The binder covers a patch of its target, a putative pterin-4-alpha-carbinolamine dehydratase, where a helix runs beside an exposed β-strand. Aromatic and aliphatic side chains share this surface with several glutamates. The binder, a 79-residue miniprotein, lays its third helix against the patch and pairs its third strand with the target's strand.

Target sequence: MSNLHELKCEACHIDAPKVTDLELEEMLQGISQWRVIERDGIKQLEREFTFKNFKLAWAFSNKIAELAEAEFHHPTITLEWGKVTVCWWSHSAKGLHKNDFICAAKTDRCLE

Starting binder sequence: SPKLRFSEEDEKILKILEKEGAFSFDLENIKATLKYSKDLSKKYGLTFKQVGSLRAKMAEQLYEQGYSPFSVKLEYIGN

This is the structural model for those sequences.
Amino acid sequence: MSNLHELKCEACHIDAPKVTDLELEEMLQGISQWRVIERDGIKQLEREFTFKNFKLAWAFSNKIAELAEAEFHHPTITLEWGKVTVCWWSHSAKGLHKNDFICAAKTDRCLE
Amino acid sequence: SPKLRFSEEDEKILKILEKEGAFSFDLENIKATLKYSKDLSKKYGLTFKQVGSLRAKMAEQLYEQGYSPFSVKLEYIGN
Repeated sequence: MSNLHELKCEACHIDAPKVTDLELEEMLQGISQWRVIERDGIKQLEREFTFKNFKLAWAFSNKIAELAEAEFHHPTITLEWGKVTVCWWSHSAKGLHKNDFICAAKTDRCLE
Repeated sequence: SPKLRFSEEDEKILKILEKEGAFSFDLENIKATLKYSKDLSKKYGLTFKQVGSLRAKMAEQLYEQGYSPFSVKLEYIGN
């Protein structure tokens, strides 16, 4: 298996190619707790993270914001009591790009 | 309805977001959305971290005031 979390996000250009279905299947194996959802015809990676209390969820959401700044790739972050929902997708690809899988894997590492 | 109270600095950020159409609050379902973009950074000097801090404080106040369920979403809008 590829170690997605060790990769650095690439610069993403206008009309960057989407991952193929085969690439999607392969990369999902490295982030098995993430699901592919579709909103308005655009595929996205989403995972819900649960925590014992508000403060733990809050701290995790801040780690994800820091990851986003470090990788120059930004997710949607929804904070609720004891829950953070993170959604990765790429505007330039109008769907999923390799960077989304890299950042999803790095998001999982923020639990450590 | 919720009474959200912030510092003078955070109120300034919220007013900017409201002015730019980057804040909405669904009072029926208690769901707030804050939007961040590079345009806000260029125009006002706002950082993703600053808007993220406001998101977190807003969620904390909804929790402290006893709302359940609620959510506060920070969404990144690309150029």

All structures and outcomes described here are predicted by a model, and none comes from an experiment. Each round mutates the template, meaning the best design so far. Residues belong to the binder unless they are marked as the target's.

Round 1 makes the mutation K73→R in the pairing strand, where the lysine lies across the target's T76 and T78. By the model, the variant is less likely to bind. Arginine touches the same threonines, and E60 gains a contact with the target's W58, so the contacts do not explain the decline. Keeping the charge is no guarantee of keeping the result.

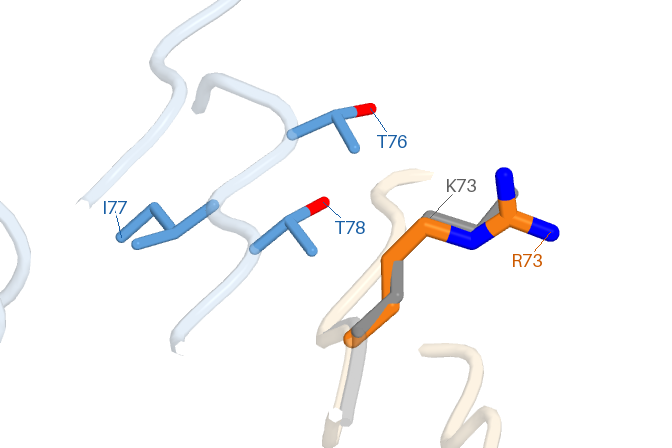
K73→R, with the old side chain in gray, the new one in orange and the target's T76, I77 and T78 in blue. The close-ups each come from a single predicted structure, whose polar contacts are dashed; only those that persist from model to model count as bonds in the text.

Round 2 combines S71→Y and G78→D. S71 sits in the pairing strand against the target's E80, while G78, in a loop, grazes the target's H91. Predicted binding becomes less likely. Both new residues keep those partners, and some contacts appear elsewhere, including a hydrogen bond from Y63 to the target's W81, but K73 loses the target's T78. The bulky tyrosine may disturb the strand, or the aspartate may carry the cost.

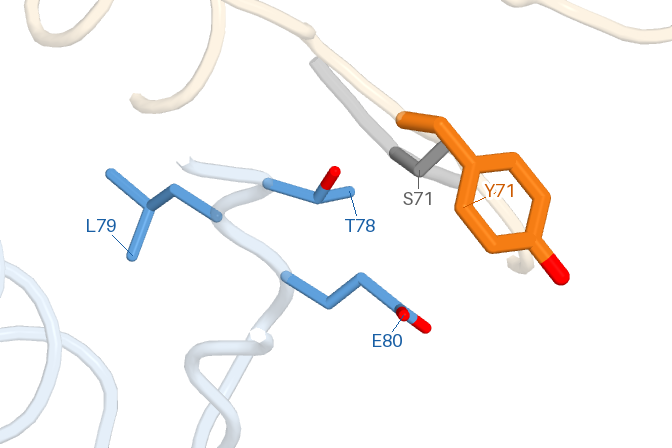
S71→Y beside the target's T78, L79 and E80.

Round 3 pairs G78→D with K31→S, at a second-strand position that has no stable contact with the target. The model rates this design as less likely to bind than the template. S31 finds no partner, and D78 only brushes the target's H91. Because this round and the previous one share G78→D, the loop may prefer a flexible glycine, although neither tests that mutation alone.

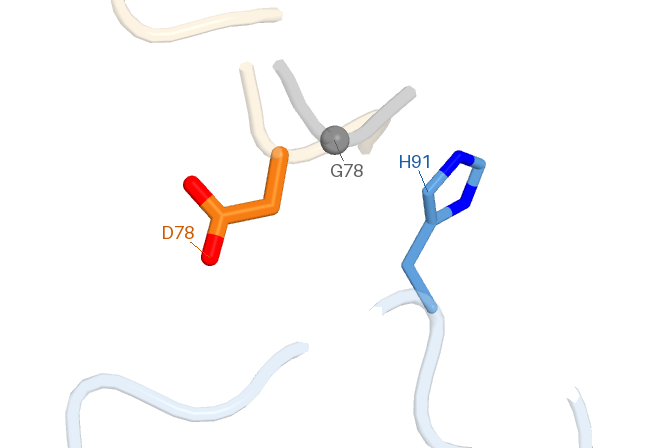
G78→D near the target's H91.

Round 4 introduces G52→A in the third helix, where the glycine makes no lasting contact with the target. The variant is far more likely to bind, according to the model, and becomes the template. The new methyl group lightly touches the target's A65. F48 and K49 now reach the target's E69 and E60 meets its W58, though F48 leaves the target's I77. Alanine favors a helix much more than glycine does, so the gain plausibly comes from steadying the interface helix as well as filling a small gap.

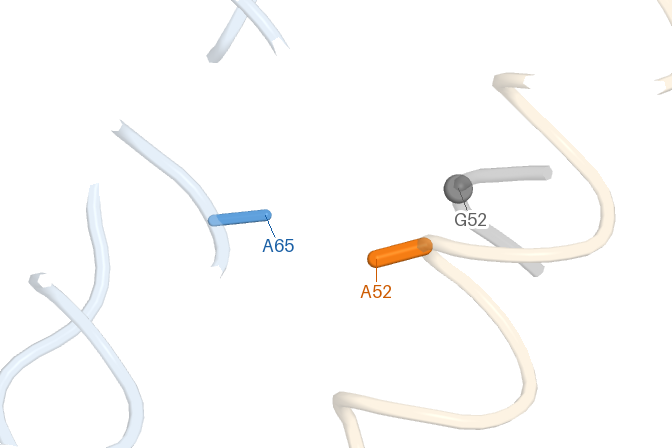
G52→A opposite the target's A65.

Round 5 tries S71→F, replacing the strand serine that rests on the target's E80. The model finds binding far less likely, and serine stays. The binder can no longer be placed reliably, so there are no new contacts to interpret. Together with the tyrosine in round 2, this suggests that a large ring fits poorly here.

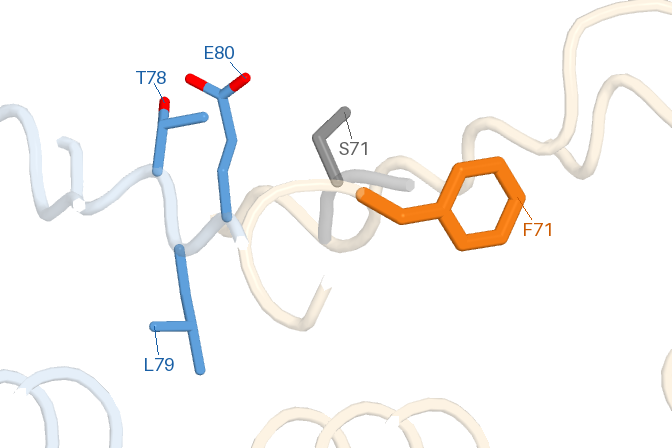
S71→F laid onto the template's pose, with the target's T78, L79 and E80.

Round 6 changes two loop residues, S7→N and L27→F, neither of which is in steady contact with the target. This pair makes the design more likely to bind in the model, and both mutations join the template. The new residues also lack steady partners, so the interface offers no explanation. An effect on the binder's own fold is possible, from either mutation or both.

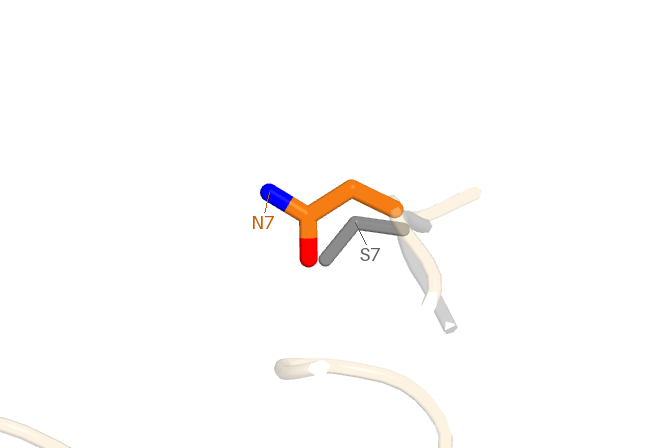
S7→N, with no target residue close enough to be drawn.

Round 7 brings together K49→M and V72→N. K49, in the interface helix, leans on the target's E69, and V72 forms a backbone hydrogen bond with the target's L79. The result is far less likely to bind by the model's estimate. Methionine spreads over the target's A65, E66 and E69, and N72 keeps the strand pairing, but hydrogen bonds to the target's W58, N62 and H91 disappear elsewhere. Asparagine suits a strand less well than valine, and methionine removes a positive charge beside glutamates. Either could be responsible.

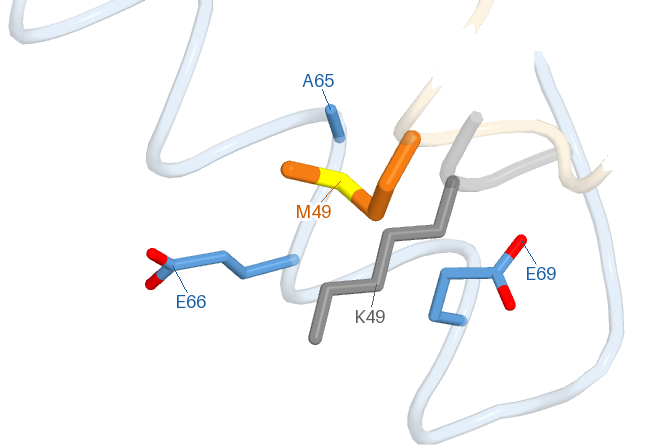
K49→M among the target's A65, E66 and E69.

Round 8 tests Y63→V, at a helix position where tyrosine lies against the target's aromatic F54 and W81. Binding is predicted to be far less likely, so the template keeps its tyrosine. The model settles on no dependable arrangement of the complex. In this template, the large ring probably provides an anchor that the shorter valine does not replace.

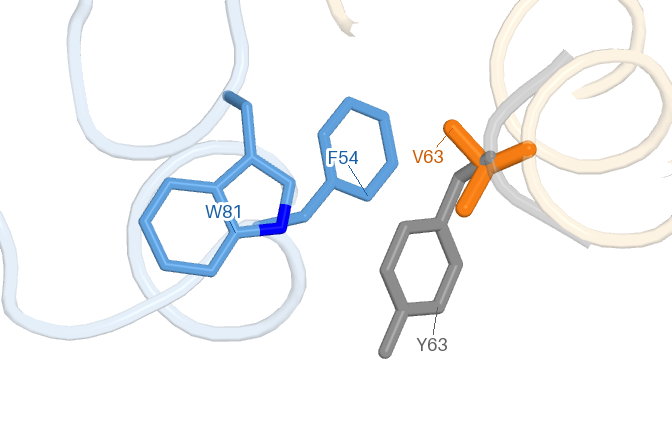
Y63→V beside the target's F54 and W81.

Round 9 makes two mutations in the interface helix, Q50→K and R55→M. Q50 has no steady partner, whereas R55 hydrogen-bonds to the target's S61 and N62. The model judges the variant more likely to bind, and both mutations are carried forward. M55 trades the polar bonds for contact with the target's I77 and L79. F48 shifts its packing from the target's E69 to P75 and I77, and K49 reaches the target's E66. A flexible nonpolar side chain seems well matched to these hydrophobic strand residues, though K50 may contribute without touching the target.

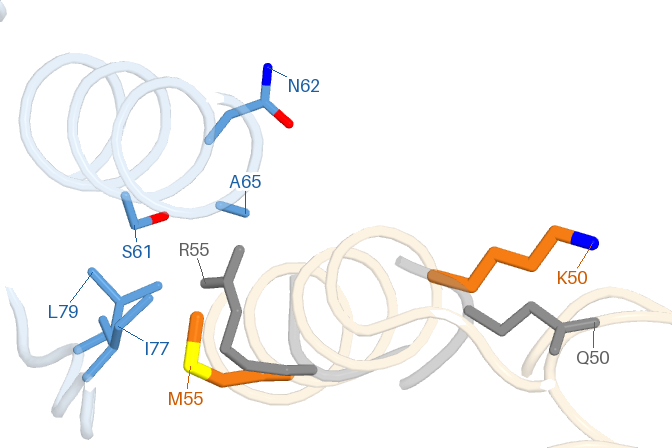
R55→M and Q50→K, with the target's S61, N62, A65, I77 and L79.

Round 10 applies F48→Y and F70→V. F48 nestles among the target's A65, A68, H74, P75 and I77, and the loop residue F70 covers the target's F54, E80 and W81. The variant is about as likely to bind in the model, and the template stands. Y48 keeps the ring's contacts and adds a hydrogen bond to the backbone of the target's P75, while V70 only skims the surface. A gain may offset a loss, or both changes may matter little.

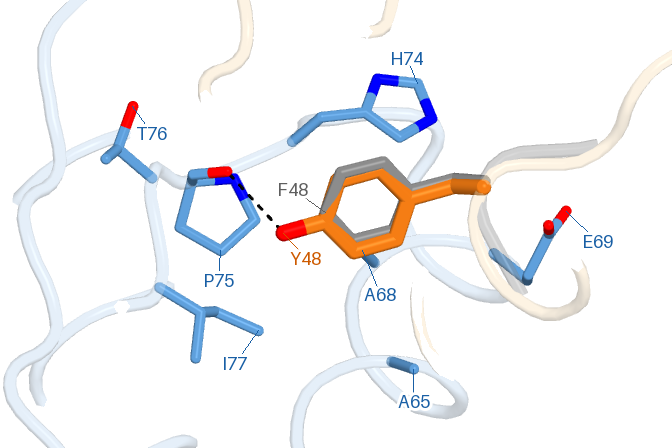
F48→Y surrounded by the target's A65, A68, E69, H74, P75 and I77.

Round 11 joins A56→V with S68→K. A56 faces the target's W58 from the helix, and S68 lies in a loop with no regular target contact. The predicted likelihood of binding hardly moves, and neither mutation is kept. Valine reaches the target's L79 as well as W58, and lysine meets its W81. Extra contacts evidently need not improve a design.

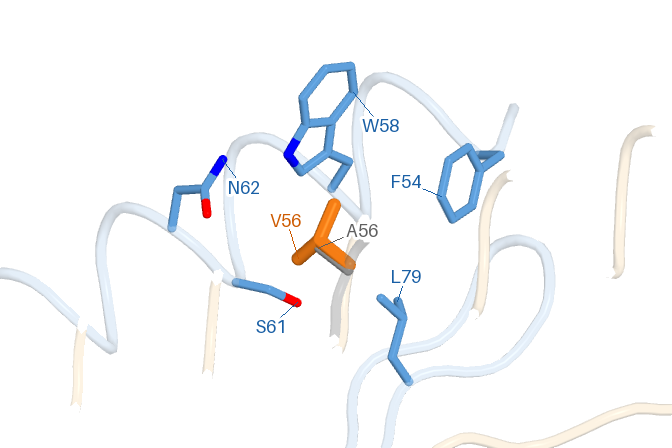
A56→V with the target's F54, W58, S61, N62 and L79.

Round 12 shortens two lysines through K57→G and K73→A. K57 touches the target's W58 from the helix, and K73 spans the target's T76 and T78. By the model, this design is far less likely to bind. Neither replacement holds a target contact, and K49 loses its salt bridge to the target's E66. Lost packing, a helix loosened by glycine and less positive charge near an acidic surface are all plausible causes.

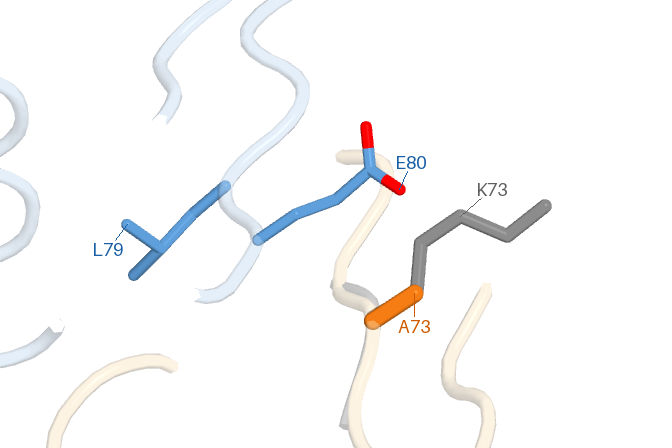
K73→A, with the old binder laid onto the new pose and the target's L79 and E80 drawn.

Round 13 examines Y76→Q in the pairing strand, where tyrosine contacts the target's H74 and H91. The model sees binding as neither more nor less likely, so tyrosine remains. Glutamine lies against the target's H74, P75 and W89, and Y36 and K38 also reach that H74. Meanwhile K49 loses its salt bridge and M55 leaves the target's L79. This end of the interface appears to accept alternative sets of contacts.

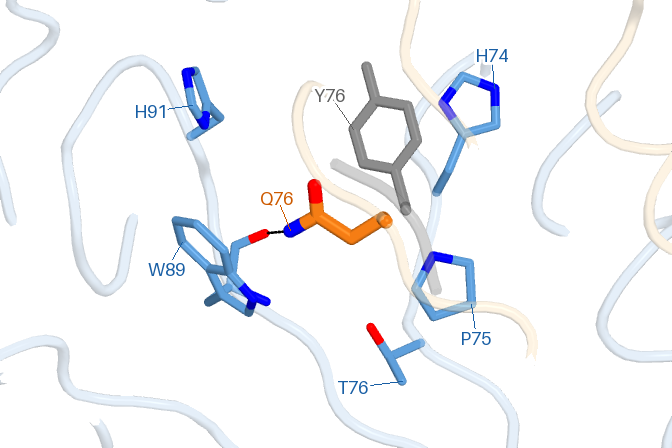
Y76→Q among the target's H74, P75, T76, W89 and H91.

Round 14 trims a binder loop residue with I77→V, where isoleucine makes glancing contact with the target's H91. The variant is about equally likely to bind, by the model, and is not adopted. Valine touches that histidine just as lightly, suggesting that the extra carbon does little.

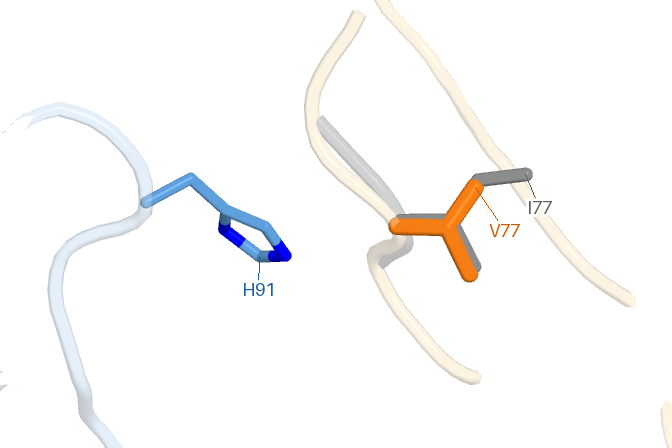
The binder's I77→V near the target's H91.

Round 15 puts A56→V and Y63→V together. In the template, A56 meets the target's W58, and Y63 meets its F54 and W81. Predicted binding is about as likely as before, leaving the template unchanged. V63 retains both aromatic partners, and V56 adds the target's L79. The contrast with round 8 shows that a mutation's effect depends on its background: V56 may compensate for the smaller residue at 63, or the mutations from round 9 may make the ring dispensable.

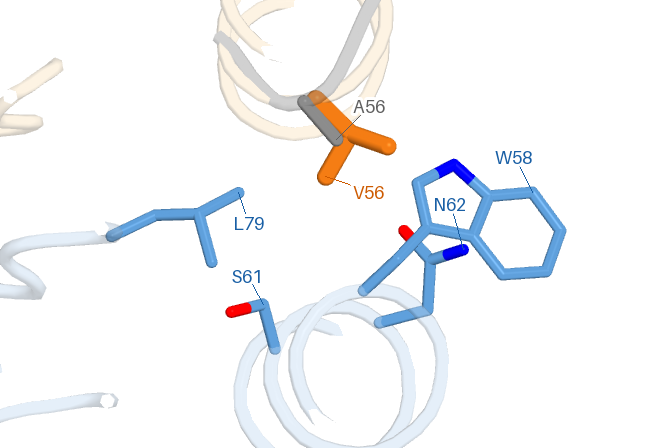
A56→V facing the target's W58, S61, N62 and L79.

Round 16 takes the same positions, which face the target's W58, F54 and W81, and makes A56→D and Y63→F. The model considers this variant far less likely to bind. D56 hydrogen-bonds to the target's W58 and S61, and F63 keeps the aromatic contacts. Aspartate is the likelier cause, since burying a charge can cost more than new hydrogen bonds repay, but the loss of the tyrosine hydroxyl cannot be excluded.

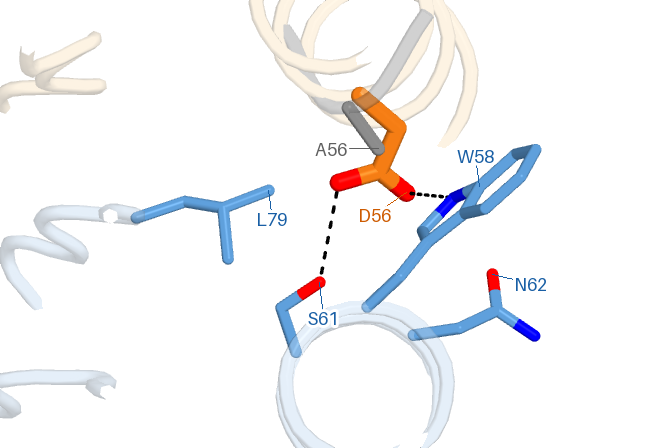
A56→D beside the target's W58, S61, N62 and L79.

Round 17 enlarges two residues with A59→V and L74→F. A59 sits against the target's F54 and L79, while L74 pairs through its backbone with the target's I77. Binding becomes far less likely in the prediction. The binder shifts: F74 now pairs with the target's L79, V59 keeps only the target's F54, and F48 loses part of its pocket. Added bulk at either position may push the strands out of their original register.

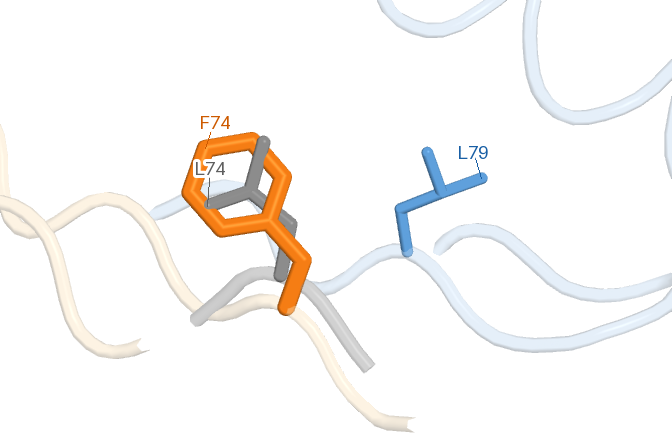
L74→F, with the old binder laid onto the new pose and the target's L79 drawn.

Round 18 alters neighboring helix residues with F48→D and K49→Q. F48 fills the pocket around the target's A65, A68 and P75, and K49 lies between the target's E66 and E69, forming a salt bridge with E66. The variant is far less likely to bind, the model predicts. D48 hydrogen-bonds to the target's H74 but brings a negative charge close to its E69, and Q49 scarcely reaches either glutamate. Lost hydrophobic packing and poorer charge matching probably both contribute.

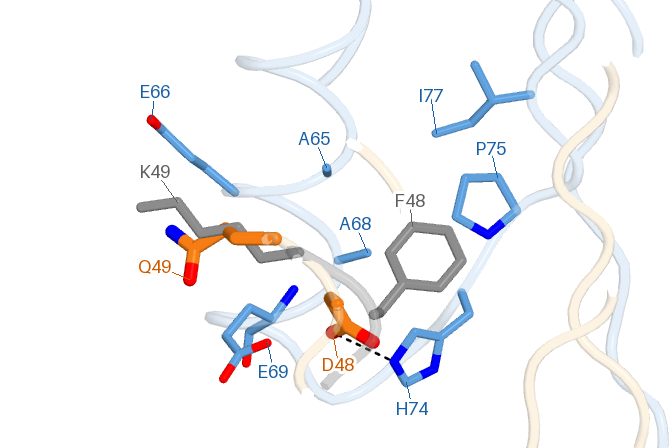
F48→D and K49→Q, with the target's A65, E66, A68, E69, H74, P75 and I77.

The best design is the template established in round 9, which carries S7→N, L27→F, Q50→K, G52→A and R55→M. By the model, it is far more likely to bind than the starting design, and its interface is predicted with confidence.

Final binder sequence: SPKLRFNEEDEKILKILEKEGAFSFDFENIKATLKYSKDLSKKYGLTFKKVASLMAKMAEQLYEQGYSPFSVKLEYIGN

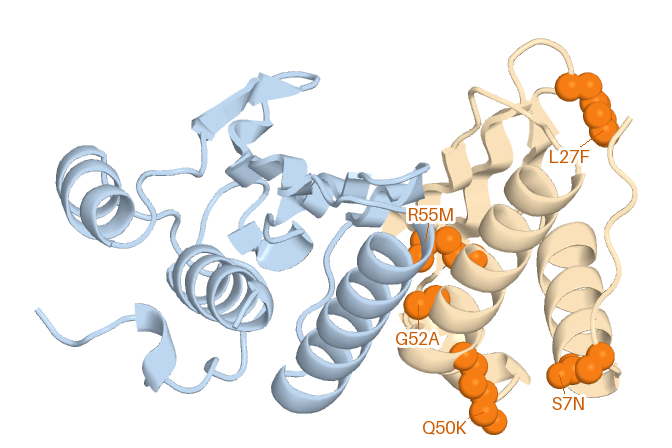
The whole final complex, with the target in pale blue, the binder in pale orange and the side chains that differ from the start as orange spheres.

Against this target, the predictions favor a well-formed helix with a largely nonpolar face, next to a strand held in register. On the helix, they favor an aromatic ring at 48 for the pocket around the target's A68 and P75, lysine at 49 beside its E66 and E69, and methionine at 55 over its I77 and L79. Alanine in place of glycine at 52 is the clearest single gain. Small nonpolar residues suit 56 and 59, with room for valine at 56. K57, E60, Y63 and F70 cover the target's F54, W58 and W81, and shrinking Y63 is tolerated in only one of the two backgrounds tried.

On the strand, the predictions favor V72 and L74 pairing with the target's L79 and I77, a small residue at 71 and lysine at 73, while positions 76 and 77 allow some latitude. They disfavor aromatic rings at 71. With less certainty, because these mutations come in pairs, they also disfavor aspartate at 48, 56 or 78, glycine at 57, asparagine at 72 and extra bulk at 59 or 74.